# Minibinder substitutions against a predicted transcriptional regulator from Micrococcales

Target (possibly a single domain of the protein): MAVRRNRGELETSVLRILWSAERPLSARQIMDDFPAGAAPALTTMLTVLDRLVKKTTVTKISNGANGFVFAASAPESSFTADAMVSALSASSDRGAALLQFAGELDRQDIELLRSVLGTDEPSE

Starting binder: MSLEELRELRRALDEAEQRVVRVLVKLLDIAEEAGDEEAMKLVNEFAERFYDAYLRMAREIERRKEAA

All structures and binding effects described here were computed, and none was measured.

## E48→R and E62→M

In the binder's second helix, E48 formed a salt bridge with target R28 and lay against L42, while E62 rested on target G64 and A65. Seemingly, the mutant's predicted affinity was far lower than that of the starting binder, which remained the working design. No reliable pose emerged. Arginine facing R28 would turn attraction into repulsion, though M62 may also have contributed.

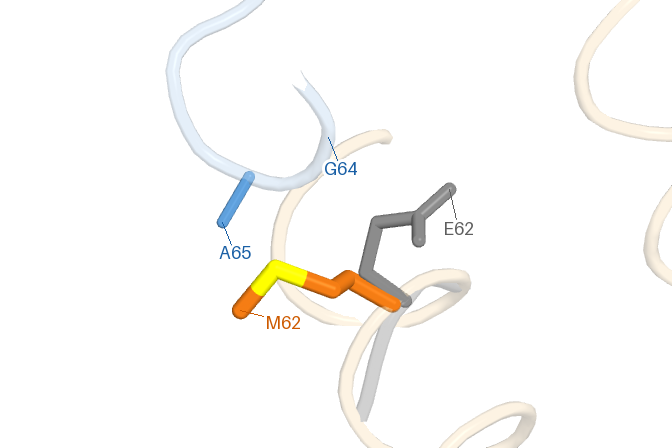
E62→M laid onto the earlier design's pose near target G64 and A65, with the old side chain gray, the new one orange and target residues blue. Throughout, dashed lines are the polar contacts of just the one model drawn; the text goes by what most predictions agree on, which may be fewer bonds.

## D29→Q and M40→W

Neither D29, in the first helix, nor M40, in the second, touched the target consistently. The mutant was scored against the working design, and its predicted binding was judged worse. Its placement was uncertain, and the earlier contacts did not explain the loss.

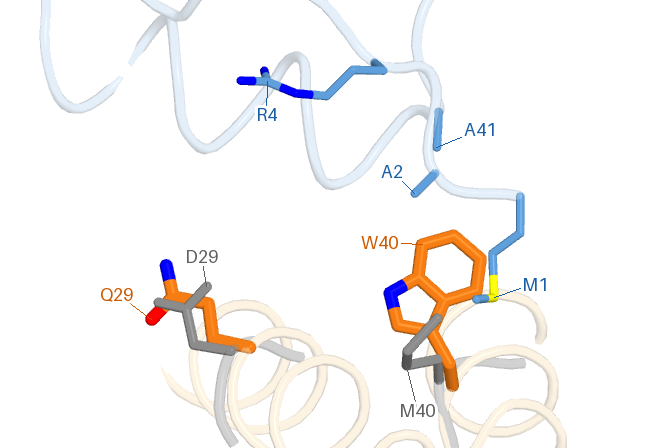
M40→W and D29→Q with target M1, A2, R4 and A41.

## V25→E and Y54→I

V25, in the first helix, leaned on target T47; Y54, in the second, covered target G67 and F68. Together the substitutions weakened predicted binding. The pose was unresolved, but crowding a charge against T47 or removing the ring from F68 could each have been costly.

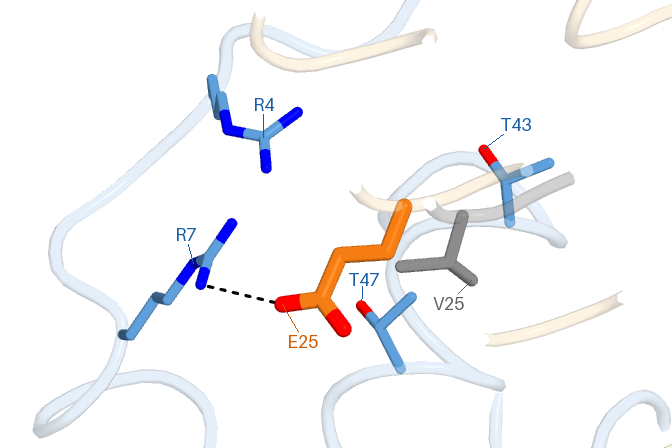
V25→E with target R4, R7, T43 and T47.

## A47→E

The binder's A47, in the second helix, only grazed target L42 and T43. Carrying A47→E, the binder was greatly impaired in modelled binding, and no dependable pose was found. This lone substitution suggested that the helix sat too close to the target here to admit a longer, charged side chain.

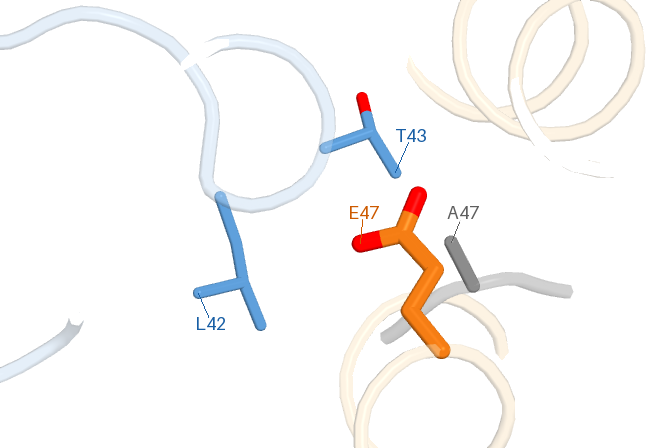
A47→E with target L42 and T43.

## R22→N

R22, in the first helix, paired with target D50 but also lay near the positive K54. The mutant's predicted affinity appeared about the same as the working design's, and R22 was kept. N22 scarcely reached D50. Losing the salt bridge may have been offset by relief from repulsion with K54.

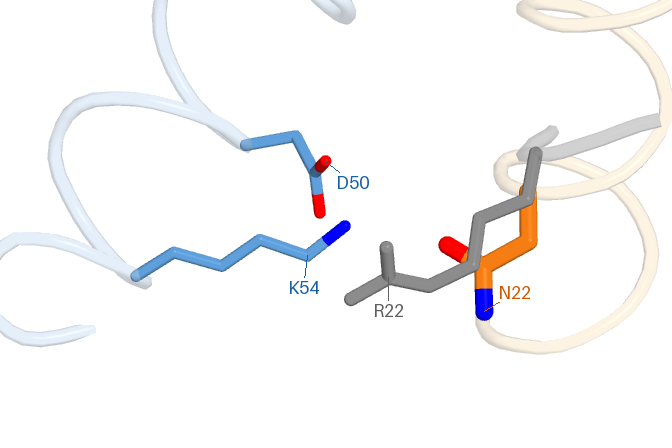
R22→N with target D50 and K54.

## V25→L and R59→V

V25 contacted target T47, and R59, in the second helix, lay on the target's loop residue A65. Scored against the working design, the mutant was judged equivalent in predicted binding and was not adopted. L25 turned to target T43 and L46, the binder's L28 gained contact with T43, and V59 still met A65. The packing seemed to have shifted without net benefit.

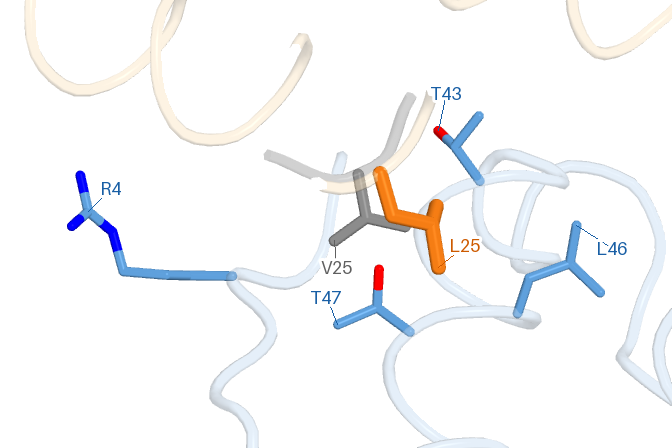
V25→L with target R4, T43, L46 and T47.

## V21→Y and E62→L

V21, in the first helix, made a hydrophobic contact with target L46, and E62 lay over target G64 and A65. The pair weakened computed binding and left the pose uncertain. Tyrosine may have been too large for valine's space, although its effect could not be separated from that of L62.

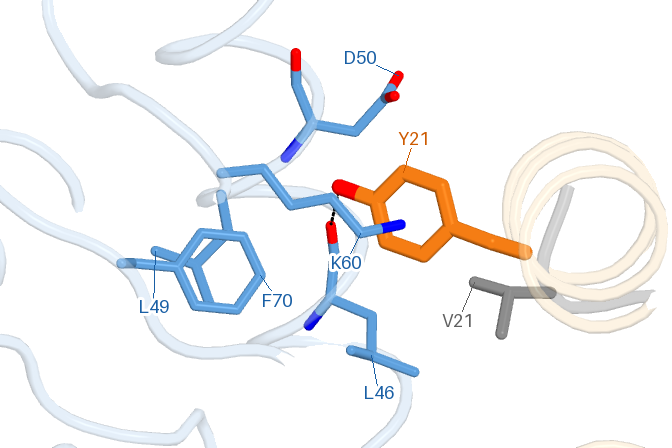
V21→Y with target L46, L49, D50, K60 and F70.

## D29→N and Y51→D

D29 had no persistent partner, whereas Y51, in the second helix, spread across target R28, L42 and L46. Carrying both substitutions, the binder was impaired in predicted binding. No trustworthy pose resulted. A short, charged aspartate would plausibly be a poor replacement for a ring covering two leucines.

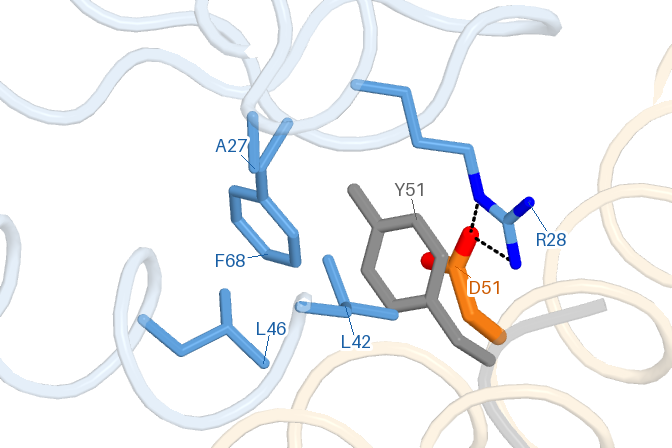
Y51→D with target A27, R28, L42, L46 and F68.

## D29→N and E48→Q

D29→N, at a position without steady contacts, was next combined with a substitution of E48, the partner of target R28 and L42. The mutant's predicted affinity was lower than the working design's, with no settled pose. Glutamine kept glutamate's shape but not its charge, pointing to the salt bridge, though D29→N was never tested alone.

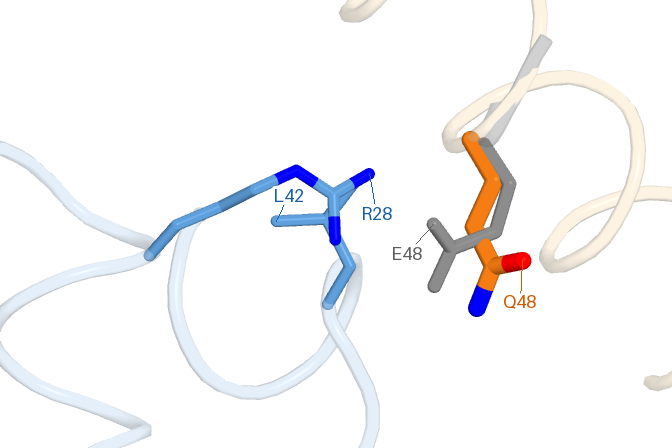
E48→Q with target R28 and L42.

## Q18→T and N44→D

Q18, in the first helix, rested on target F68, and N44, in the second, hydrogen-bonded to target T43. On comparison, the mutant's predicted binding was judged better, and it became the working design. T18 brushed target K60 and F68, while D44 kept the hydrogen bond. A carboxylate may accept that bond more strongly and suit this arginine-rich target, but neither substitution was isolated.

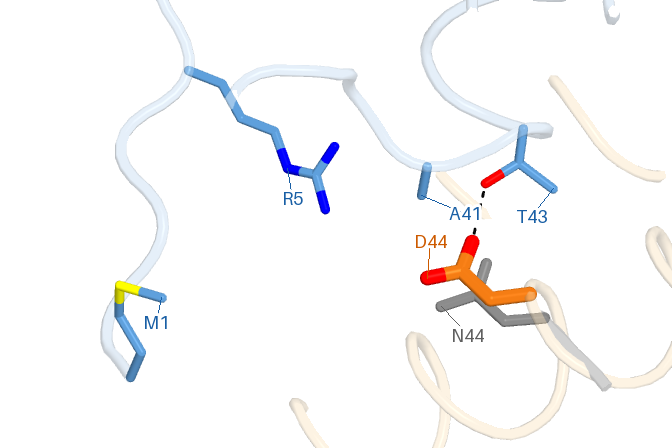
N44→D with target M1, R5, A41 and T43.

## L28→Q and R59→P

In the new working design, L28 of the first helix pressed on target T43, and R59 on target A65. The substitutions weakened predicted binding. Q28 hardly met T43, although P59 still touched A65. The binder's R10 lost its packing on target G64, D14 lost its hydrogen bond to target S62, and R22 came near target K54. Proline may have distorted the second helix and unsettled the adjacent end of the first.

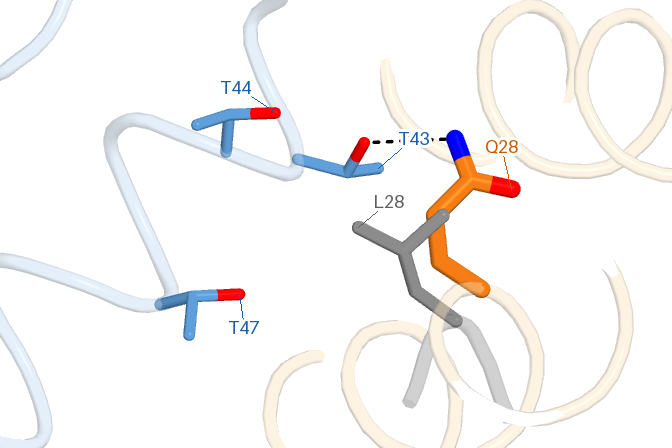
L28→Q with target T43, T44 and T47.

## D52→S and R59→W

D52, in the second helix, formed a salt bridge with target R28, and R59 touched target A65. Carrying this pair, the binder was impaired in modelled binding. S52 barely reached R28, W59 stayed on A65, and the binder's R22 moved against the like-charged target K54. The lost salt bridge was a likely cause, though tryptophan may have shared the blame.

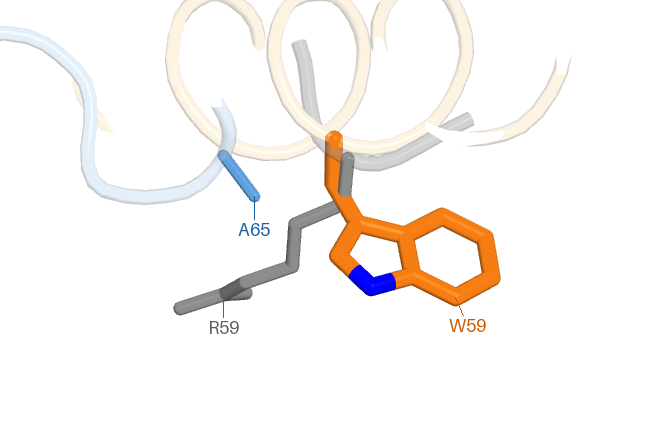
R59→W with target A65.

## D14→K and L28→R

D14, in the first helix, hydrogen-bonded to target S62 and lay against F68; L28 contacted target T43. The mutant's predicted affinity fell far below the working design's, and its pose could not be established. Both substitutions added positive charge against an already basic surface, and lysine could not accept a hydrogen bond as aspartate can.

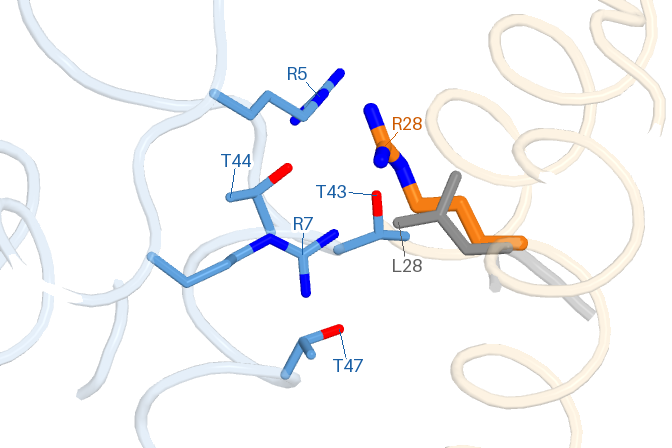
L28→R laid onto the earlier design's pose, with target R5, R7, T43, T44 and T47.

## V25→T and L28→V

V25 and L28, a turn apart, lay on target T47 and T43 respectively. The mutant was scored against the working design and judged better in predicted binding, so both substitutions were carried forward. T25 packed against target T47 and R51 and hydrogen-bonded to D50, while V28 lightly touched T43 and T47. Elsewhere, the binder's V21 reached target D50, D29 formed a salt bridge with R51, and A47 settled on T43. Threonine offered valine's branched shape plus a hydroxyl, and the smaller V28 perhaps allowed a closer approach.

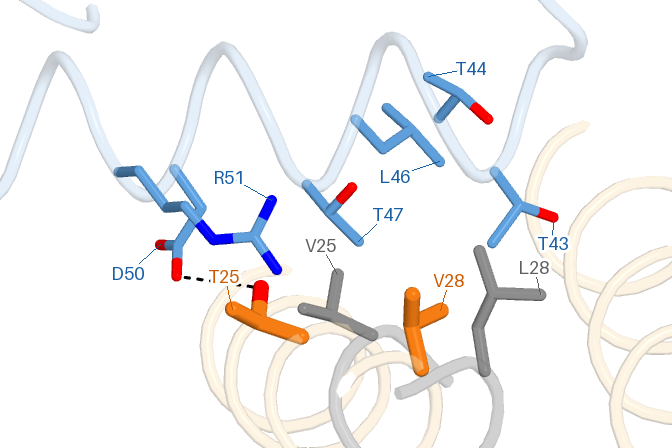
V25→T and L28→V with target T43, T44, L46, T47, D50 and R51.

## E17→D and T25→S

E17, in the first helix, paired with target K60 and lay on F68; T25 engaged target T47, D50 and R51. Shortening both weakened predicted binding. D17 kept F68 but lost the salt bridge, S25 retained only T47, and the binder's R22 neared target K54. The same functional groups apparently did not suffice without glutamate's reach and threonine's methyl.

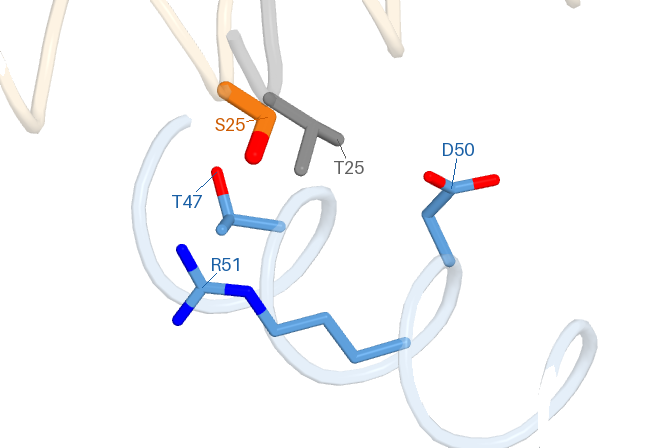
T25→S with target T47, D50 and R51.

## M40→Q and D44→L

M40 lacked a steady contact, while D44 hydrogen-bonded to target T43. Carrying these substitutions, the binder was severely impaired in computed binding. Q40 remained unengaged and L44 only skimmed T43. The binder's V21 lost target L46, and E48 lost both R28 and L42. The hydrogen bond, available to asparagine or aspartate but not leucine, may have anchored the wider interface.

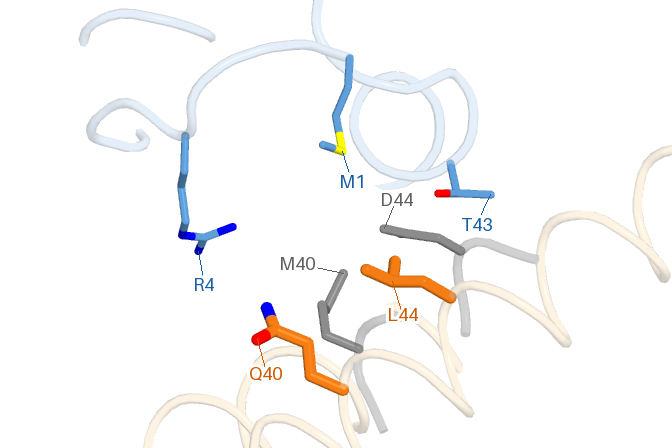
D44→L and M40→Q with target M1, R4 and T43.

## V43→L

The binder's V43, in the second helix, made only glancing contact with target T43. The mutant's predicted affinity was higher than the working design's, and the substitution was kept. L43 was still only marginally in contact, but the binder's L24 now packed on T43. The benefit was probably indirect, perhaps through adjusted packing between the binder's helices.

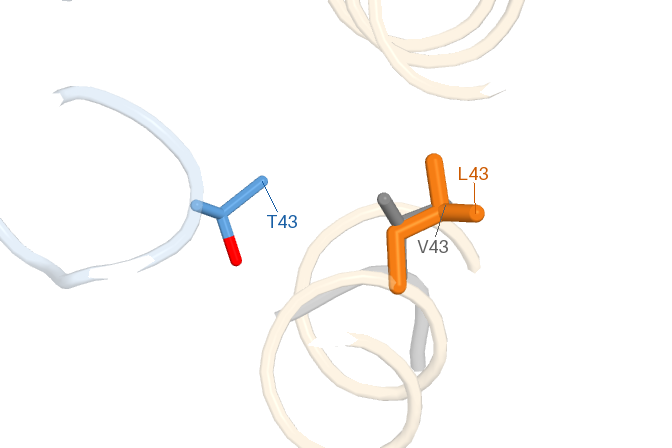
V43→L with target T43.

## The resulting design

This last mutant was the best overall, combining Q18→T, V25→T, L28→V, V43→L and N44→D. It had a confidently modelled interface and was predicted to bind far better than the starting binder.

Final binder: MSLEELRELRRALDEAETRVVRVLTKLVDIAEEAGDEEAMKLLDEFAERFYDAYLRMAREIERRKEAA

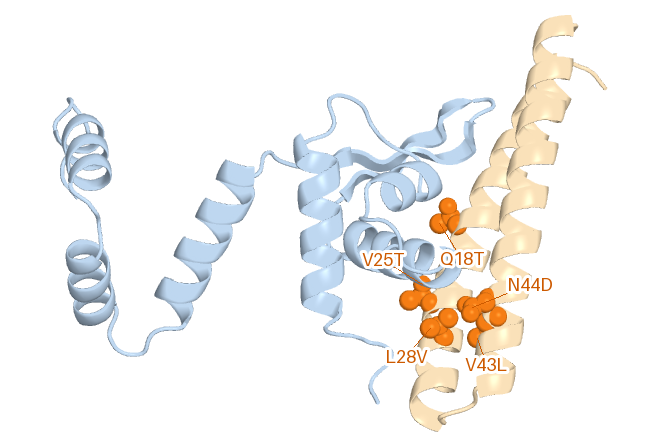
The final complex, with the target pale blue, the binder pale orange and side chains that differ from the start as orange spheres.

## What the predictions favored against this target

The predictions favored acidic binder residues opposite the target's basic ones: E48 and D52 at R28, E17 at K60 and, in the final model, D29 and E32 at R7. Hydrogen bonds ran from the binder's D44 to target T43, T25 to D50, D14 to S62, T18 to K60 and R10 to the G64 backbone.

Aromatic binder residues covered the nonpolar patches, Y51 over target L42 and L46 and Y54 over G67 and F68. Along the target helix bearing T43, L46 and T47, compact side chains were favored at binder positions 21, 25, 28 and 47, with leucine at 43 apparently helping from behind. The binder's R22 and R59 seemed more replaceable.

The predictions argued against charge at binder position 47 and, less firmly because those substitutions came in pairs, against added positive charge, shortened or neutralized salt-bridge partners, loss of either tyrosine, bulk at 21, a nonpolar residue at 44 and proline within a helix.